# Editing a nanobody against an LprI family lysozyme inhibitor

The target was a lysozyme inhibitor LprI family protein from Gammaproteobacteria: MRATLAFIICMLLVQHAFADSHALRAEEKECGEHMSYKRISSCFSALYIKADQELNDQYSRLSNSIDAENRSNLVTAQRLWVKFREADCLFSEPRKESDHIVSSGHSICLTRRTLDRLEQLENYNVKKGCNGCAW

The starting binder was a 120-residue nanobody: EVQLAESGGGLVEPGGSLRLSCAASGRTSDIYGMGWGRQAPGKQRELVATILESGITLYVDSVKGRFTISRDNAKNTVYLQMNSLKPEDTAVYYCNARWFYGDIPLEQSWGQGTQVTVSS

Predicted structure:
């Protein structure tokens, strides 16, 4: 009974980690299928909030699984990446005065960058059983 | 650490308005985003609005068009203007800050909460 319960919990945790990014990518595709920019923008804004929370959860899991030196490097990388995400999306989605279109492109860009980073952080976790193997 | 203090909650009739405030203090230079979450009775806490360092605002569908998040950087204060309030908006509202601190991996701080009640 204890071994069976632990086995089930382990399988659920692994599947949950992969499903999180895959589930969010499915929502991203659905957001892009709306017929108007207003609906697309609203969908991506809500999706960004979810994706950012999931990214921070994955960041915490990764941070807790590595030693202090590698954690310090991860902290530095993630701080720079957060600033990169905003700056890159400001560049790639240029704004126009009084134009909500700039806002629409921003939420799409922020969501896509956030999902890309989530997948990067999840990839490091795929190397389980070897603390720091990806580094 | 970052400390968050909310204010502005209360009782309001459907269709009414409230403005919530959240003052951040402590190591505010480590903050990279702020927002508002809410927790209705028997429900999980949900983040409903976020404002980025760039000033871009993002909302969940249930509040978009009715709620407006804004920030006064000189005062380290974030506001939530809530208009056209509905009974389903009844919840404890929490200020949220996303930040990094040393080797602490958890990057969210929540305030103590302020009650918003929408009923006749």
């Amino acid at each position: 009974m204890r071994a069976t319960l632990a086995f089930i919990i382990c399988m659920l945790l692994v599947q949950h980690a992969f499903a999180d990014s895959h589930a969010l990518r499915a929502e991203e595709k659905e957001c892009g299928e709306h017929m108007s920019y207003k609906r697309i923008s609203s969908c991506f804004s809500a999706l960004y909030i979810k994706a950012d929370q999931e990214l921070n959860d994955q960041y915490s899991r990764l941070s807790n699984s590595i030693d202090a030196e590698n954690r310090s490097n991860l902290v530095t990388a993630q701080r720079l990446w957060v600033k990169f995400r905003e700056a890159d999306c400001l560049f790639s989605e240029p704004r126009k005065e009084s134009d909500h279109i700039v806002s629409s492109g921003h939420s799409i860009c922020l969501t896509r960058r956030t999902l890309d980073r989530l997948e990067q952080l999840e990839n490091y976790n795929v190397k389980k059983g070897c603390n720091g193997c990806a580094w | 650490e970052v400390q968050l203090a909310e204010s502005g909650g209360g009782l309001v009739e459907p269709g009414g308005s409230l403005r919530l405030s959240c003052a951040a203090s402590g190591r505010t230079s480590d903050i990279y985003g702020m927002g508002w979450g809410r927790q209705a009775p028997g429900k999980q806490r949900e983040l409903v609005a976020t404002i980025l360092e760039s000033g871009i605002t993002l909302y969940v569908d249930s509040v978009k068009g009715r709620f407006t998040i804004s920030r006064d950087n000189a005062k380290n204060t974030v506001y939530l203007q809530m208009n056209s309030l509905k009974p389903e908006d009844t919840a404890v509202y929490y200020c949220n800050a996303r930040w990094f601190y040393g080797d602490i991996p958890l990057e969210q701080s929540w305030g103590q909460g302020t009650q918003v009640t929408v009923s006749s």

The site was a largely helical face of the target, mixing nonpolar and charged side chains. At the outset, the binder's CDR2 lay against target Tyr48, Ile49 and Leu110 and hydrogen-bonded to Glu86. Its CDR3 formed a salt bridge to target Asp52 and reached Arg79 and Val82, while its framework touched target Ser42 and Ile49.

All structures and binding outcomes here were computed, and none was tested by experiment. Numbering runs sequentially along each chain and follows no antibody scheme. Every edit is to the binder, and each mutant was built from and compared with the current lead, initially the starting design.

## Asp103Trp

With Asp103Trp, predicted affinity fell below that of the current lead. The CDR3 aspartate had only grazed target Arg71, and the mutant could not be placed on the target with confidence. A bulky indole may have been hard to accommodate at this polar edge.

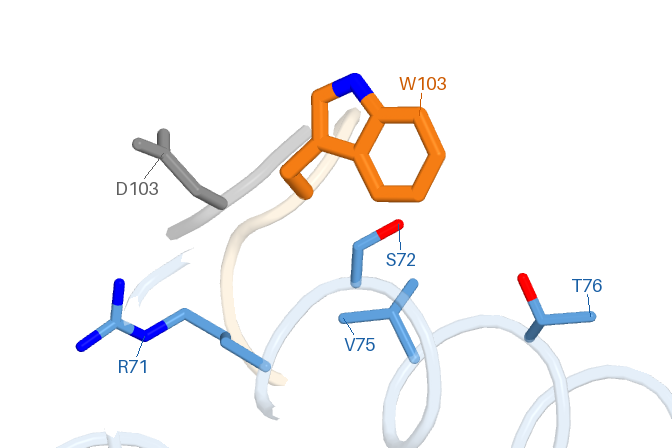
Asp103Trp near target Arg71, Ser72 and Val75, with the old side chain gray, the new one orange and target residues blue. Throughout, dashed lines are the polar contacts of just the one model drawn; the description keeps to bonds found in a majority of the models.

## Ile56Met

Introduced into this binder, Ile56Met was a predicted setback for binding. The CDR2 isoleucine had rested against target His106, whereas methionine yielded no reliable model of the complex. Both are hydrophobic, so the longer, more flexible shape of methionine was a plausible cause.

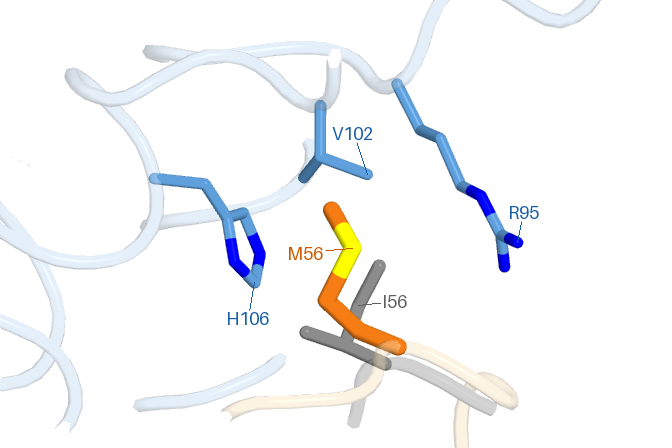
Ile56Met beside target Arg95, Val102 and His106.

## Glu107Gln

The Glu107Gln mutant was expected to bind less avidly than the current lead. This CDR3 glutamate had made no lasting contact with the target, yet removing its charge left the binding mode uncertain. The contacts did not explain the result.

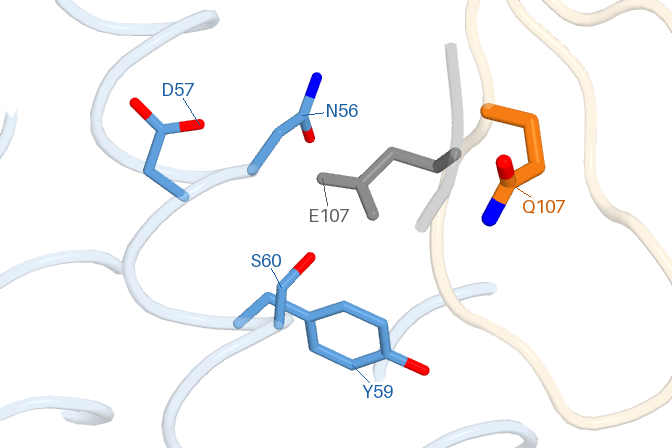
Glu107Gln with target Asn56, Asp57, Tyr59 and Ser60.

## Phe100Trp

Phe100Trp was evaluated for its effect on binding, and the prediction was unfavorable. In CDR3, Phe100 had packed against target Arg79 and Val82, with a backbone hydrogen bond to Arg79. No dependable arrangement emerged for tryptophan, whose larger ring system may have exceeded the available space.

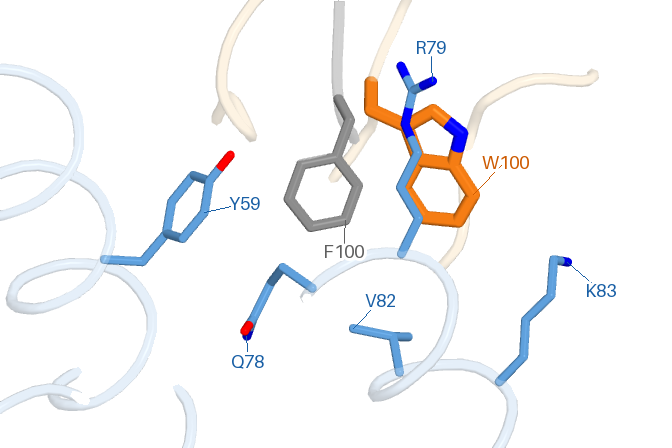
Phe100Trp among target Gln78, Arg79, Val82 and Lys83.

## Leu58Ala

Carrying Leu58Ala, the binder was predicted to bind better than the current lead, which it replaced. The CDR2 leucine had touched target Ser45, Tyr48, Ile49 and Ser107, and alanine retained only Tyr48 and Ile49. Lost contacts do not by themselves explain a gain, but leucine's particular shape may have suited this patch imperfectly.

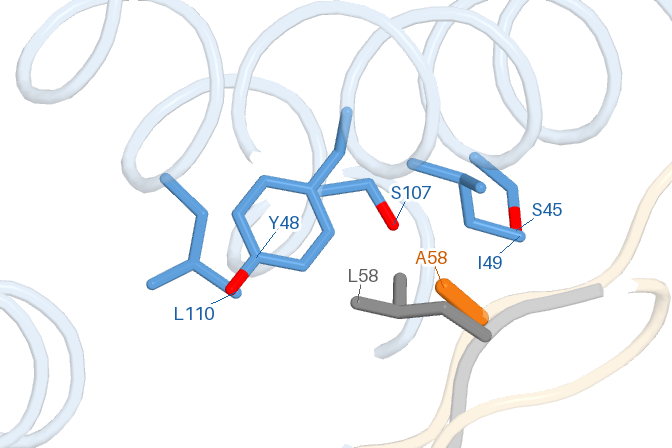
Leu58Ala facing target Ser45, Tyr48, Ile49, Ser107 and Leu110.

## Ala58Arg + Tyr59Ile

With Ala58Arg + Tyr59Ile, predicted affinity dropped far below that of the current lead. Ala58 had sat against target Tyr48 and Ile49, while the backbone of its CDR2 neighbor Tyr59 had hydrogen-bonded to target Ser45 and Ala46. The mutant had no trustworthy bound structure. Arginine may have brought charge into a nonpolar patch, or isoleucine may have disturbed the backbone, but the two effects could not be separated.

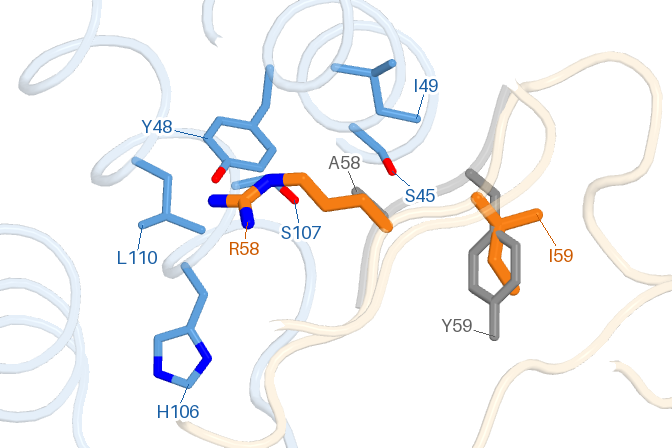
Ala58Arg + Tyr59Ile laid onto the earlier design's pose, near target Ser45, Tyr48, Ile49 and Leu110.

## Ile56Phe + Ala58Val

Introduced together, Ile56Phe + Ala58Val were a large setback for predicted binding. In the current lead, Ile56 had packed against target Leu90, His106 and Leu110, and Ala58 against Tyr48 and Ile49. With both enlarged, the complex could not be modelled convincingly. Crowding along CDR2 was possible, though neither edit could be blamed individually.

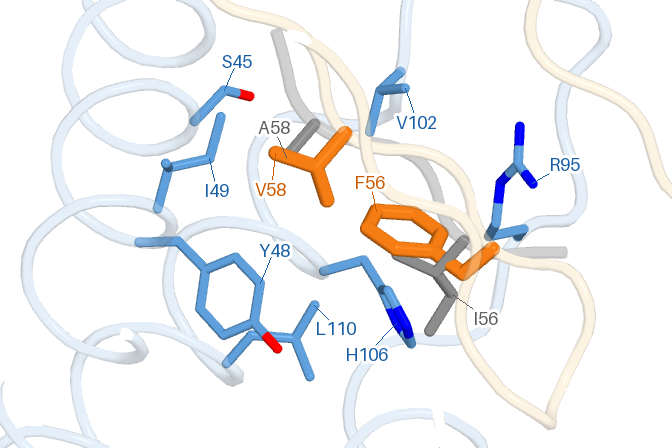
Ile56Phe + Ala58Val with target Tyr48, Ile49, His106 and Leu110.

## Gly33Gln + Ala58Phe

The Gly33Gln + Ala58Phe mutant was expected to bind more avidly than the current lead, and both edits were carried forward. In CDR1, Gly33 had made no steady contact, whereas glutamine hydrogen-bonded to target Tyr48 and Asp52. Phe58 kept alanine's contacts with Tyr48 and Ile49 and extended to target Ser45, Ser107 and Leu110.

Elsewhere, binder Arg98 gained packing against target Asn56. The binder lost the salt bridge from Asp30 to Arg79, the contact of Leu47 with Gln53, and the backbone hydrogen bond from Ser54 to Glu86. An amide meeting polar partners and a flat ring covering nonpolar surface were both plausible benefits, but neither was tested alone.

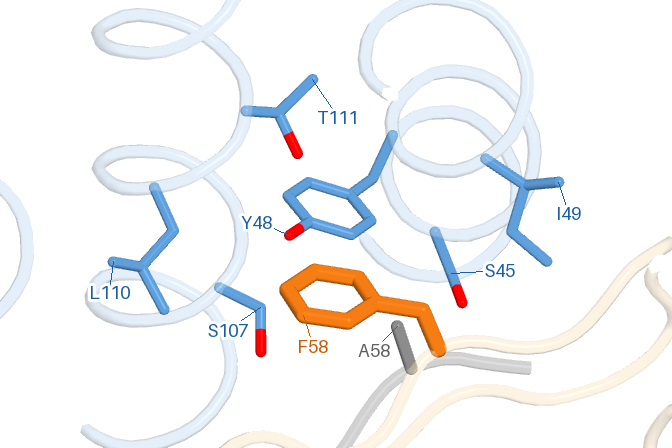
Ala58Phe among target Ser45, Tyr48, Ile49, Ser107, Leu110 and Thr111.

## Leu106Met

Leu106Met was assessed next, and its predicted effect on binding was neutral. The CDR3 leucine had lain against target Asn56 and Tyr59. Methionine kept both and reached Gln78, while binder Gln33 gained a hydrogen bond to target Arg85. These additions brought no clear advantage, and leucine stayed.

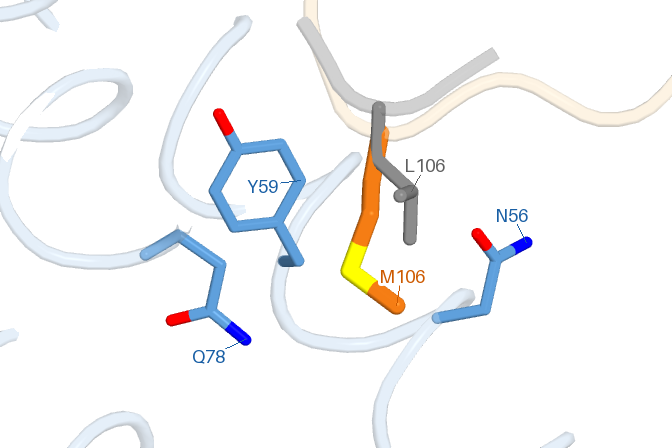
Leu106Met beside target Asn56, Tyr59 and Gln78.

## Tyr32Ser

Carrying Tyr32Ser, the binder was predicted to bind worse than the current lead. The CDR1 tyrosine had covered target Val82, but serine made no persistent contact. Binder Leu52 also lost its packing against target Glu86 and Leu110, although binder Asp61 gained a hydrogen bond to target Ser42. The ring thus appeared to supply nonpolar contact and perhaps to support CDR2.

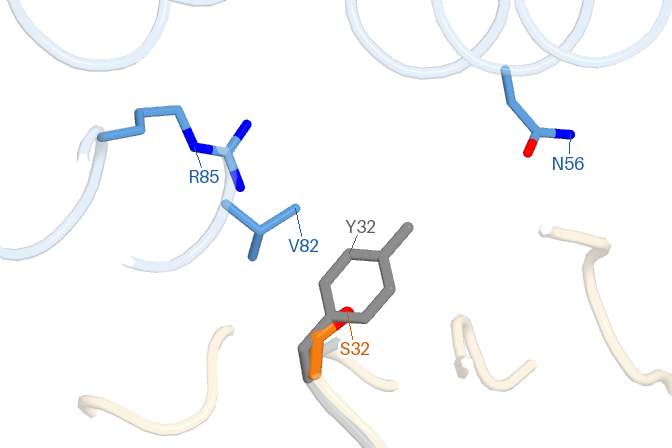
Tyr32Ser near target Asn56, Val82 and Arg85.

## Phe100Gly + Leu106Met

With Phe100Gly + Leu106Met, predicted affinity diminished relative to the current lead. Phe100 had packed against target Gln78, Arg79 and Val82, while glycine offered only a backbone hydrogen bond to Arg79. Met106 still touched target Tyr59, added a backbone hydrogen bond to it, and exchanged Asn56 for Gln78. Binder Pro105 lost target Ser63 and Arg71, and Asp61 gained a hydrogen bond to target Ser42.

Because Leu106Met alone had been neutral in the same lead, the missing phenyl ring was the likelier cause. Taken with the tryptophan result, this suggested that position 100 needed a side chain of about phenylalanine's size.

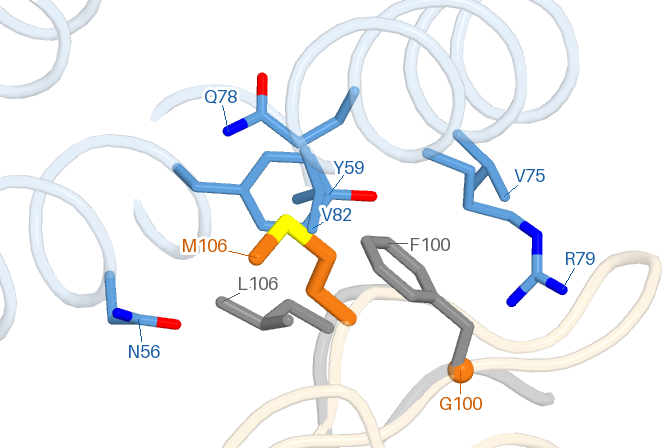
Phe100Gly + Leu106Met with target Asn56, Tyr59, Gln78, Arg79 and Val82.

## Ser54Ile

Introduced into CDR2, Ser54Ile was a neutral change for predicted binding. Serine had hydrogen-bonded to target Glu86. Isoleucine packed against that residue instead, while binder Leu52 lost contact with it. The hydrogen bond therefore seemed replaceable, but the current lead kept its serine.

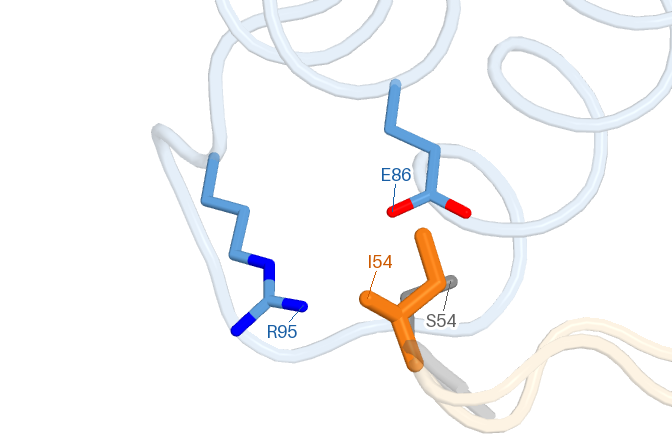
Ser54Ile next to target Glu86 and Arg95.

## Phe58Tyr

The Phe58Tyr mutant was expected to bind far less avidly than the current lead. Phenylalanine had nestled among target Ser45, Tyr48, Ile49, Ser107 and Leu110, and with tyrosine no credible binding geometry was found. The only addition was a hydroxyl, which may have lacked room or been buried without a suitable hydrogen-bonding partner.

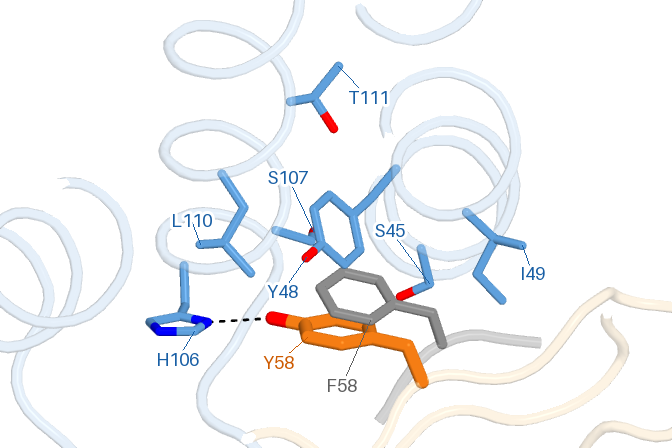
Phe58Tyr among target Ser45, Tyr48, Ile49, Ser107, Leu110 and Thr111.

## Ile56Thr

Ile56Thr was examined for its effect on binding, and the prediction was favorable, making this mutant the current lead. Isoleucine had touched target His106 and Leu110, whereas threonine touched only Leu110. Binder Leu52 also lost contact with target Glu86.

The contacts alone did not account for the gain. Threonine keeps the beta branch of isoleucine but is smaller and more polar, so a preference for a compact residue here would fit both this result and the setbacks with methionine and the pair containing phenylalanine.

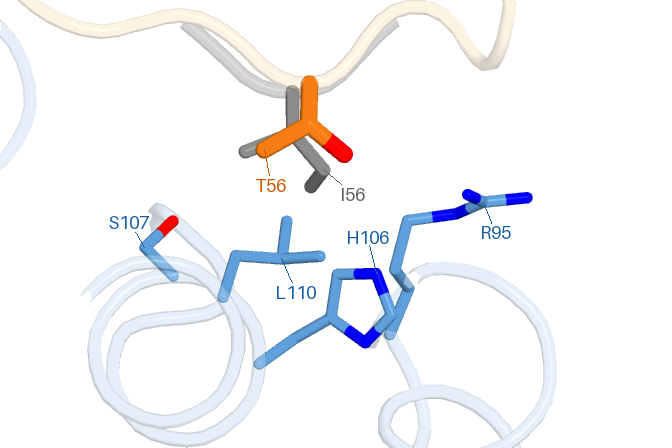
Ile56Thr beside target Arg95, His106, Ser107 and Leu110.

## Glu107Gln

Carrying Glu107Gln, the binder was now predicted to bind like the current lead, and the edit was not kept. Neither glutamate nor glutamine engaged the target steadily. The same edit had been unfavorable in the starting design, so its effect apparently depended on the surrounding sequence.

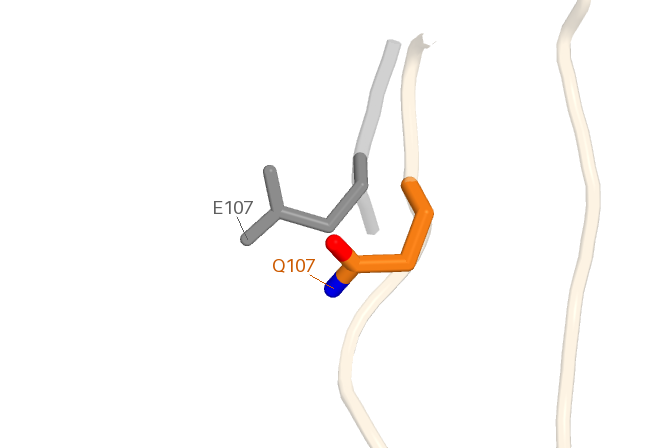
Glu107Gln, with no target residue close enough to be drawn.

## Leu52Phe

With Leu52Phe, predicted affinity fell far below that of the current lead. The CDR2 leucine had packed against target Leu110, and the phenylalanine mutant could not be positioned reliably. A broad, rigid ring may not have fitted the space that leucine occupied.

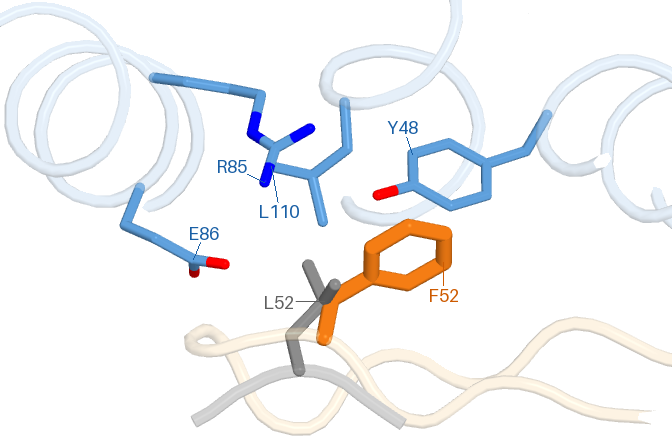
Leu52Phe laid onto the earlier design's pose, near target Tyr48, Arg85, Glu86 and Leu110.

## Leu106Met

Introduced into the current lead, Leu106Met was again neutral for predicted binding and was not adopted. Leucine had rested on target Tyr59, and methionine touched Asn56 as well. This CDR3 position appeared to accept either hydrophobic side chain.

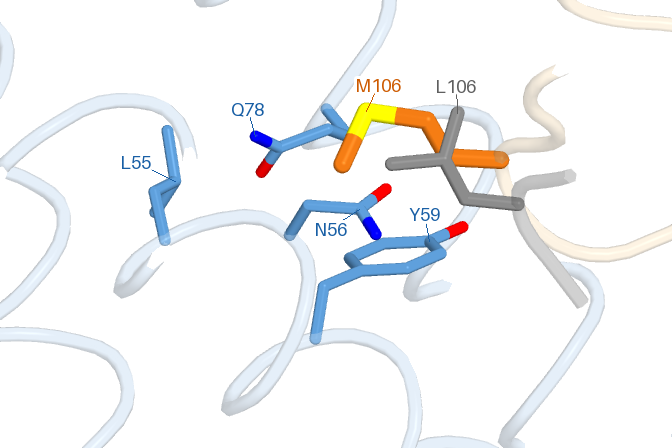
Leu106Met with target Leu55, Asn56, Tyr59 and Gln78.

## The final design

The best design overall carried Gly33Gln + Ile56Thr + Leu58Phe, the last reached by way of alanine. It was predicted to bind far better than the starting nanobody, and its interface was modelled with confidence.

Its sequence was: EVQLAESGGGLVEPGGSLRLSCAASGRTSDIYQMGWGRQAPGKQRELVATILESGTTFYVDSVKGRFTISRDNAKNTVYLQMNSLKPEDTAVYYCNARWFYGDIPLEQSWGQGTQVTVSS

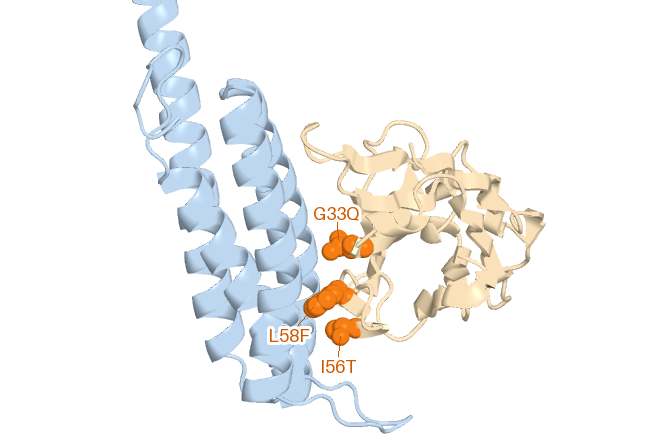
The final complex, with the target pale blue, the binder pale orange and side chains that differ from the start as orange spheres.

## What the target wants from a binder

The predictions favored a closely fitted CDR2 over target Tyr48, Ile49 and Leu110, with leucine at binder position 52, a compact threonine at 56 and phenylalanine at 58. Size alone did not govern position 58, since alanine outperformed leucine and phenylalanine won only in company with Gln33. That glutamine hydrogen-bonded to target Tyr48 and Asp52.

Around target Val82, the predictions favored keeping the rings of binder Tyr32 and Phe100. The final model also used a salt bridge from binder Arg98 to target Asp52 and backbone hydrogen bonds from binder Tyr59 to target Ser45 and Ala46, though neither was probed in isolation. Binder positions 54 and 106 tolerated the replacements tried, as did 107 in the later background.

The predictions argued against extra bulk at binder positions 52, 100 and 103, a longer chain at 56, a hydroxyl on the ring at 58, and stripping the rings from 32 or 100. They rewarded suitable shape and polarity more consistently than added contact.